Biochemist: The target is an ACT domain-containing protein from Virgisporangium aliadipatigenens.

Target sequence: MFGMLLQRVLLRLPDRPGSLGRVTMLMGRLGVDIHQVRVLARDGAHATDEFVVAVPGPVVGGCLVELLEEVEDVRVLGTWPVEESDDEWWPTPEKKAAPA

Starting minibinder: NLLREVKDDNAGVFHFALDKVAEEDPSVQAKADELKRQFDAVDKSLEELAGVFQSLQTFRDEYRKNNPGASRSTKILLNATKLSKAEIEALIQ

Backbone model:
Amino acid sequence: MFGMLLQRVLLRLPDRPGSLGRVTMLMGRLGVDIHQVRVLARDGAHATDEFVVAVPGPVVGGCLVELLEEVEDVRVLGTWPVEESDDEWWPTPEKKAAPA
Amino acid sequence: NLLREVKDDNAGVFHFALDKVAEEDPSVQAKADELKRQFDAVDKSLEELAGVFQSLQTFRDEYRKNNPGASRSTKILLNATKLSKAEIEALIQ
Repeated sequence: MFGMLLQRVLLRLPDRPGSLGRVTMLMGRLGVDIHQVRVLARDGAHATDEFVVAVPGPVVGGCLVELLEEVEDVRVLGTWPVEESDDEWWPTPEKKAAPA
Repeated sequence: NLLREVKDDNAGVFHFALDKVAEEDPSVQAKADELKRQFDAVDKSLEELAGVFQSLQTFRDEYRKNNPGASRSTKILLNATKLSKAEIEALIQ
């Protein structure tokens, strides 16, 4: 039962041409399927982008963060699983709204 | 089936790791290509796949000895290929 695993990945990357392309090329080489990309914030030098991705399984899931951080000036701010198996697959907002 | 799922989970890392090592040390190109062919040819069982990973383990041990200055991304990729026969058995359970 190793279907694609949905993950939410929050990245900080340089806000310049090519930065997103390097990240998405790495993901493609690993077999990660990108479902969604959102730019959440910019601070003049860096952008904070949210990815919703499907990873092929725990092997890629176990090395993705380390490999992303090898991309020039890219930092992983966090990863979270996304449940997509039934009609109640999204968590309720109370947990997401809680401070870290 | 389970073999296809495990093989798919490993395919990107397996190929990417071997591409990186051959790029950084061209003398191992033939061995890297052979291991990729062996991986791609697995179609019968997880035990067959475990055999390919055992061959990769021997290759990794030799590569590490000969290439202590390998790039960090190559080291990460090679470490991700440490799926052992015992680990494959655990995944079957």

Structural biologist: All structures and effects on binding here are computed predictions, not measurements.

Biochemist: Is the binder with E5->M and D9->T predicted to improve on the start?

Structural biologist: No, a step backward. Binder E5 lies against target M1 and F2, and binder D9 against target P56, G57 and V59, both hydrogen-bonding to backbone. The candidate has no reliable pose, so its new contacts are unknown.

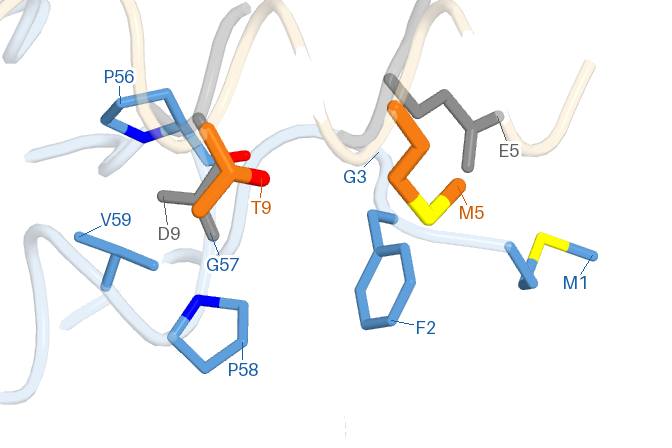
E5->M and D9->T on the earlier pose near target F2 and V59, with old side chains gray, new ones orange and target residues blue. In every panel, a dashed line is a polar contact in that particular model; the text counts only contacts that most of the models share.

Biochemist: Should D19->N with L91->H engage the target more strongly?

Structural biologist: No, less strongly, by prediction. Binder D19 forms a salt bridge with target R29, which neutral asparagine cannot do, while binder L91 has no steady contact. The new pose is uncertain, and either mutation could be responsible.

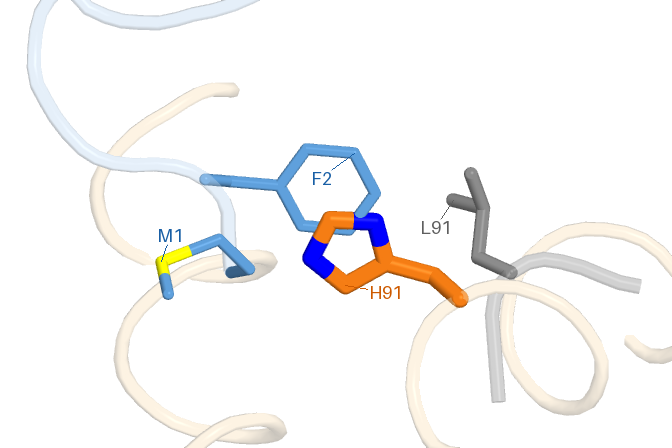
L91H, overlaid on the earlier pose, near target M1 and F2.

Biochemist: What is the prediction for D9->L with S73->P: better, worse or a tie?

Structural biologist: Far worse, with no dependable pose. Leucine cannot make the hydrogen bonds of binder D9's side chain. Binder S73 only grazes target L67 and E70, but proline there may distort helix 4.

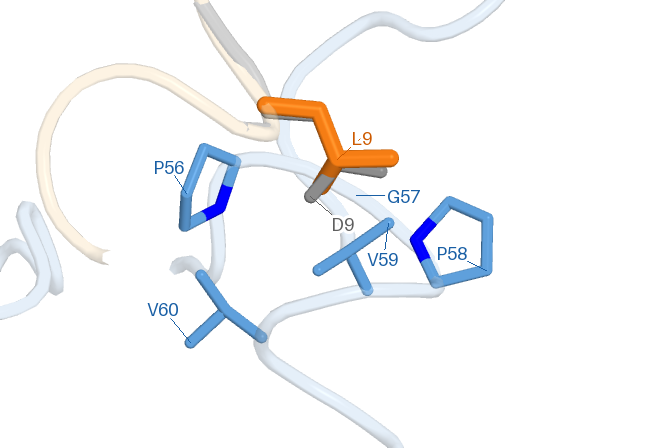
D9->L, overlaid on the earlier pose, near target P56, G57 and V59.

Biochemist: Is E5->L with D9->H expected to bind less well?

Structural biologist: Yes, much less well. Both acidic binder residues that meet the target backbone at F2, G57 and V59 are replaced. The candidate cannot be placed reliably, leaving the cause open.

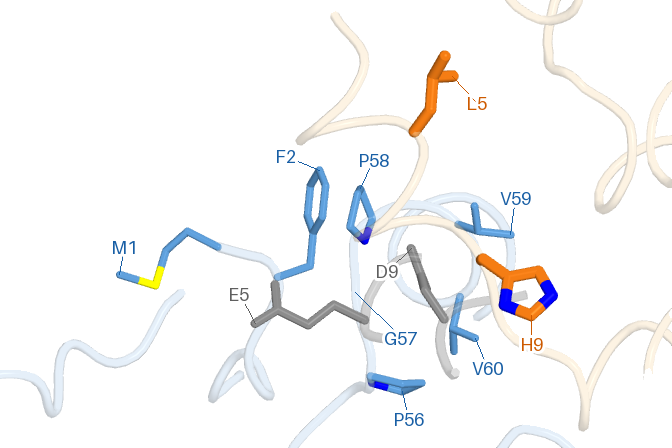
E5->L and D9->H, overlaid on the earlier pose, near target F2 and V59.

Biochemist: Is N10->L with S84->L predicted to favor binding?

Structural biologist: Yes, greatly. Binder S84 has no steady contact, whereas L84 rests against target V59, plausibly burying nonpolar surface. Binder position 10 loses its faint touch on V59. Binder D9 trades its hydrogen bonds for one to target G3's backbone, and binder V13 reaches target L30. Both mutations carry forward in the template, our best design so far.

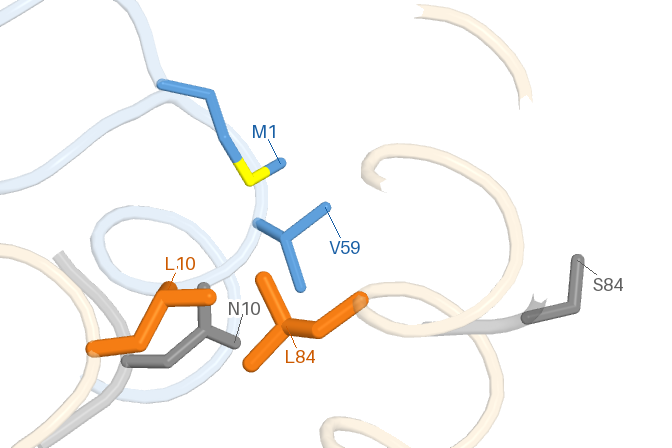
N10->L and S84->L near target M1 and V59, with the old binder overlaid on the new pose.

Biochemist: Is G12->P with L83->Q a predicted improvement on the template?

Structural biologist: No, a large step backward, without a trustworthy pose. Binder G12 only skims target R29, L30 and G31. Binder L83 covers target V59, where polar glutamine may be a poor partner.

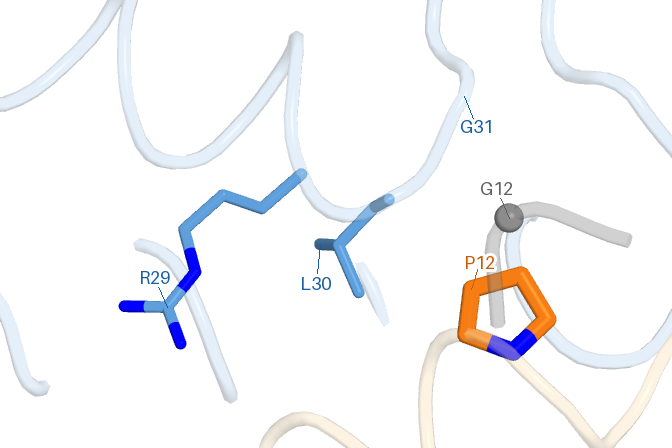
G12->P beside target R29, L30 and G31.

Biochemist: Should G12->P with V13->F engage the target more strongly?

Structural biologist: Yes, more strongly in the model, and both join the template. Proline's ring settles against target L30 and G31, offering surface that glycine lacks. Binder V13 leans on L30, while F13 only brushes it and target R29, V60 and C63. Since proline is acceptable here, L83->Q looks the likelier culprit in the previous candidate.

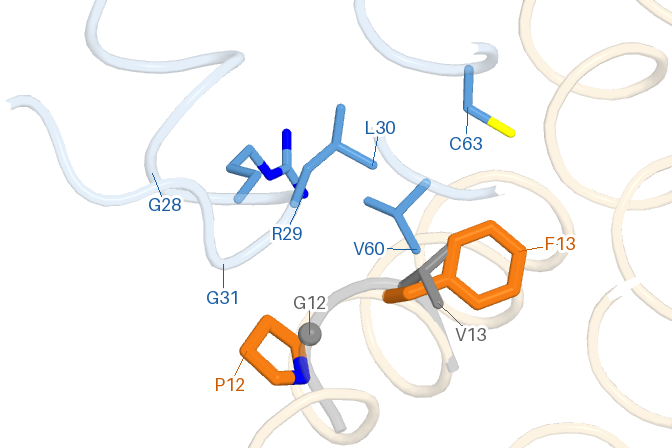
G12->P and V13->F near target L30, G31, V60 and C63.

Biochemist: Better, worse or a tie for K20->I with D61->E?

Structural biologist: Predicted far worse, with no settled pose. Neither original binder residue contacts the target steadily, so the contacts do not explain this.

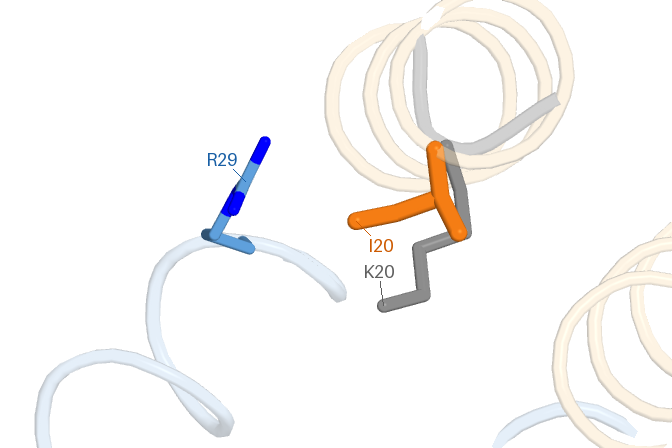
K20->I, overlaid on the earlier pose, near target R29.

Biochemist: Is F16->Y with L83->H expected to bind less well?

Structural biologist: Yes, far less well. Binder position 16 still meets target L26, R29 and L30, and 83 still meets target V59. Both mutations put polar groups against largely nonpolar partners, which may be costly, though the unchanged contacts cannot establish that.

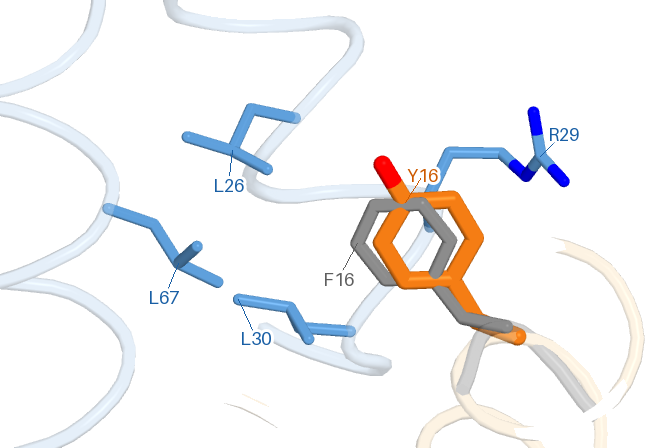
F16->Y among target L26, R29, L30 and L67.

Biochemist: Do the predictions favor D9->V with R72->K?

Structural biologist: No, the pair is unfavorable. Binder V9, like the aspartate, touches target P56. Binder K72 stays against target E70 but loses the salt bridge. New contacts from binder L10, E87 and I88 to target F2 apparently do not compensate, and neither mutation is isolated.

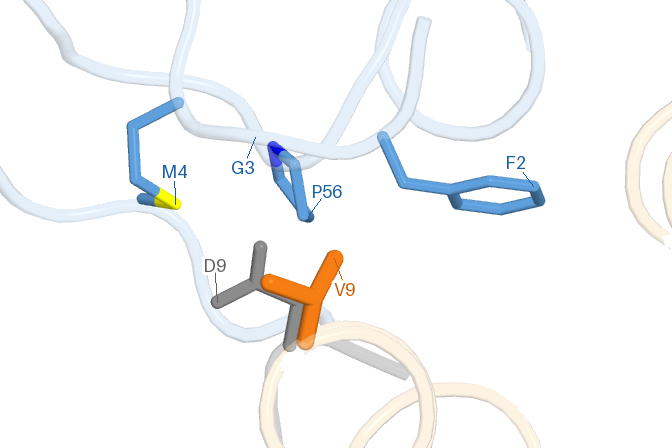
D9->V near target F2, G3, M4 and P56.

Biochemist: Is L2->Y with I76->W predicted to improve on the template?

Structural biologist: No, a big step backward. Binder position 2 lets go of target F2. Binder I76 spans target C63, E66 and L67, but tryptophan keeps only E66, and binder R72 loses target E70. The bulky ring may push this part of helix 4 away.

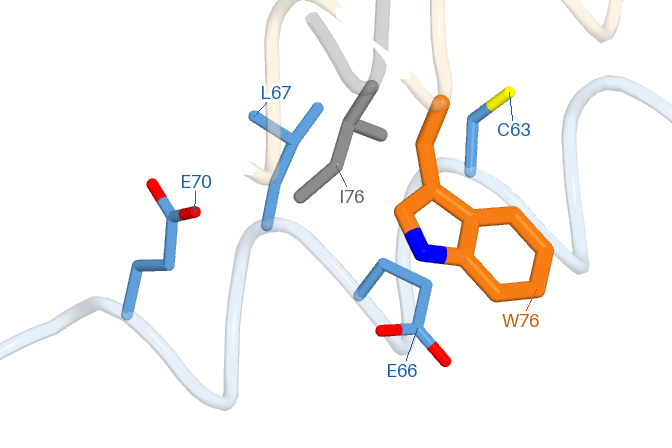
I76->W near target C63, E66, L67 and E70.

Biochemist: Should R72->Q with I76->L engage the target more strongly?

Structural biologist: No, far less strongly by prediction, and the pose is unresolved. Glutamine removes the charge facing target E70, while leucine changes the branching that faces target C63, E66 and L67. Shape may matter at binder position 76, but the effects cannot be separated.

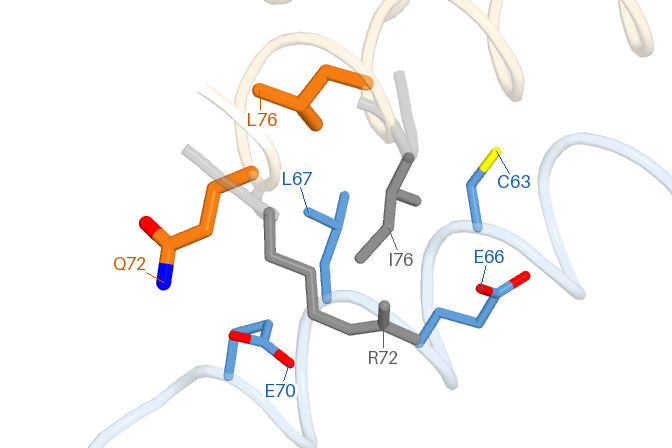
R72->Q and I76->L, overlaid on the earlier pose, near target C63, E66, L67 and E70.

Biochemist: How does D9->L with R60->L rank: better, worse or a tie?

Structural biologist: Better in the prediction, and both enter the template. Binder D9 touches only target P56, whereas L9 adds target F2, G3 and M4, a largely nonpolar patch that plausibly suits leucine. Binder L10 also gains F2, and binder F16 gains target L67. Binder position 60 has no steady contact either way, though an indirect contribution is possible. The earlier setback with D9->L may reflect S73->P or the older template.

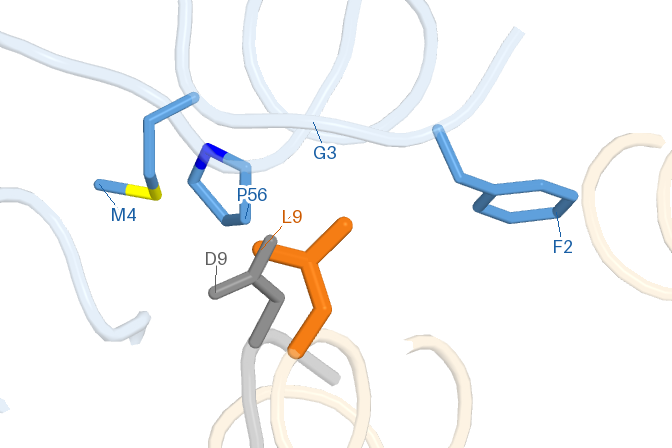
D9->L beside target F2, G3, M4 and P56.

Biochemist: Is I76->N with E87->W expected to bind less well?

Structural biologist: Yes, much less well, with no reliable placement. Polar asparagine may poorly replace binder I76 across target C63, E66, L67 and E70. Tryptophan also adds bulk where binder E87 meets target F2.

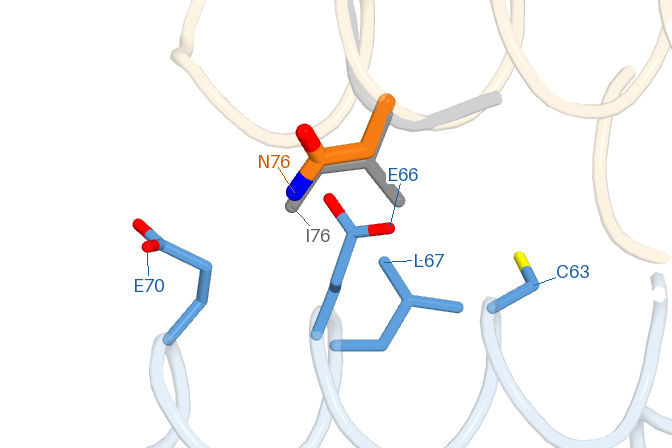
I76->N, overlaid on the earlier pose, near target C63, E66, L67 and E70.

Biochemist: Is I88->Y with L91->D a favorable change in the model?

Structural biologist: No, unfavorable. Both binder positions keep touching target F2, and D91 adds target M1. Placing a charge beside these greasy residues may be costly, as may the larger tyrosine.

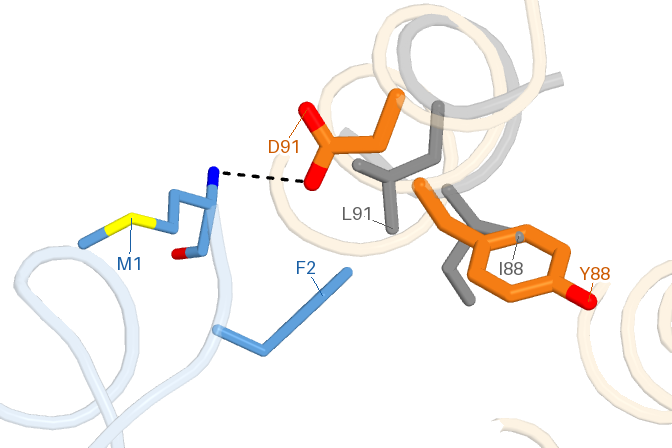
I88->Y and L91->D beside target M1 and F2.

Biochemist: Is L77->F with E87->L a predicted improvement?

Structural biologist: No, roughly equal, so the template stays. Binder F77 presses on target C63 and L67, which leucine only grazes, and position 87 keeps target F2. Binder D19 gains a salt bridge to target R29, but binder F13 swaps target V60 for C63, and binder F16 loses L67. These shifts may cancel.

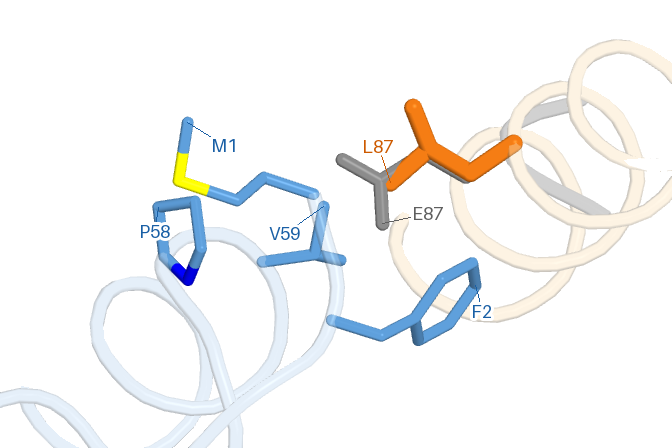
E87->L near target M1, F2, P58 and V59.

Biochemist: Should P12->N with S55->A engage the target more strongly?

Structural biologist: No, about as strongly in the model, and neither is kept. Binder N12 meets target L30 and G31 as proline does, suggesting the ring is dispensable. Binder position 55 has no steady contact before or after.

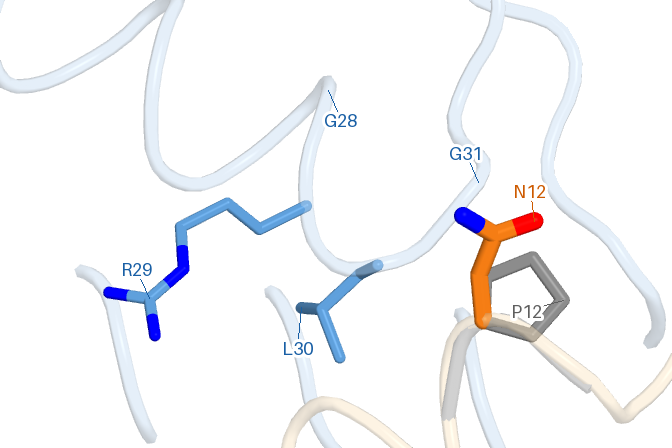
P12->N beside target L30 and G31.

Biochemist: Better, worse or a tie for I76->T with L84->A?

Structural biologist: Predicted far worse. Binder T76 keeps target C63, E66 and L67 and hydrogen-bonds to E66, but loses target E70, which now bonds to binder S73. Alanine gives up binder L84's contacts with target V59 and V60. The added hydrogen bonds seem a poor trade for nonpolar packing.

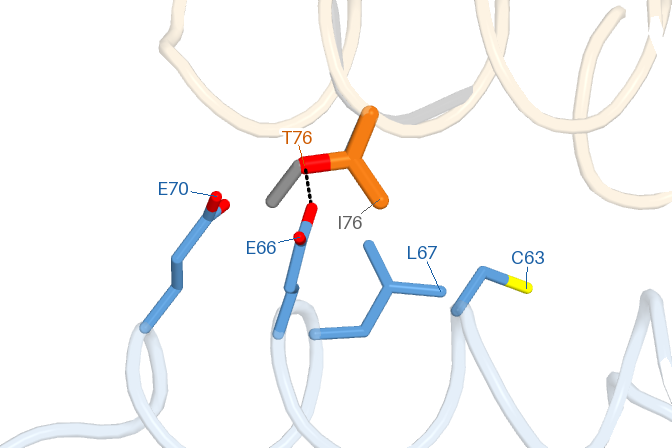
I76->T near target C63, E66, L67 and E70.

Biochemist: Is L9->M with R72->H expected to bind less well?

Structural biologist: No, about as well, and the template stands. Binder M9 keeps target F2, G3 and P56 but loses M4. Binder H72 touches target E70 without the salt bridge, so that bridge appears not to be essential.

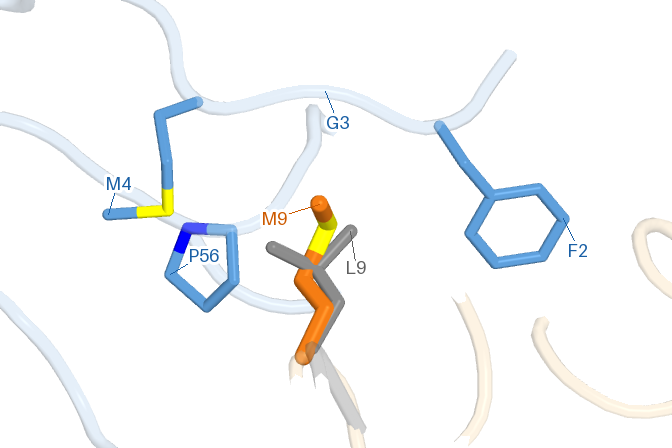
L9->M near target F2, G3, M4 and P56.

Biochemist: Which design is best overall?

Structural biologist: The template carrying D9->L, N10->L, G12->P, V13->F, R60->L and S84->L. It is predicted to bind far better than the start, with a confidently modelled interface.

Its sequence: NLLREVKDLLAPFFHFALDKVAEEDPSVQAKADELKRQFDAVDKSLEELAGVFQSLQTFLDEYRKNNPGASRSTKILLNATKLLKAEIEALIQ

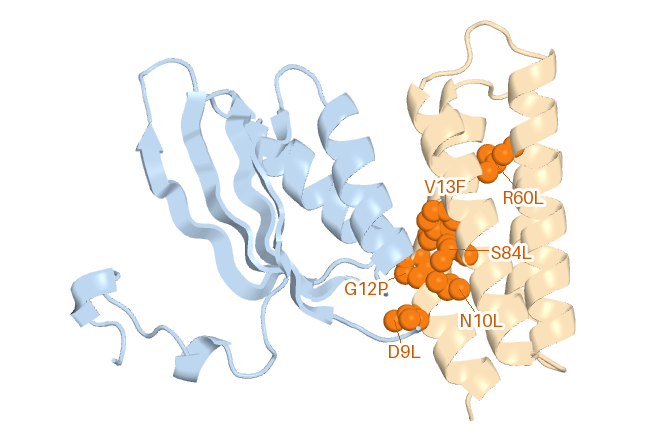
The final complex, with the target pale blue, the binder pale orange and side chains that differ from the start as orange spheres.

Biochemist: What does this target want from a binder?

Structural biologist: The predictions favor a mostly nonpolar face on binder helices 1 and 4. On helix 1, that means leucine or methionine at 9 for target F2 and P56, proline or asparagine at 12 for target L30 and G31, and phenylalanines at 13 for target V60 and at 16 for target L26, L30 and L67.

On helix 4, they favor isoleucine at 76 for target C63, E66 and L67, leucines at 83 and 84 for target V59, and aliphatic side chains at 88 and 91 for target F2. Salt bridges join binder E23 to target R29 and binder R72 to target E70, though histidine at 72 is tolerated alongside methionine at 9.

Because the mutations come in pairs, these individual preferences are inferences. With that caution, the predictions argue against reshaping binder position 76, shrinking 84, putting proline at 73, or adding polar groups at 16, 83, 88 and 91.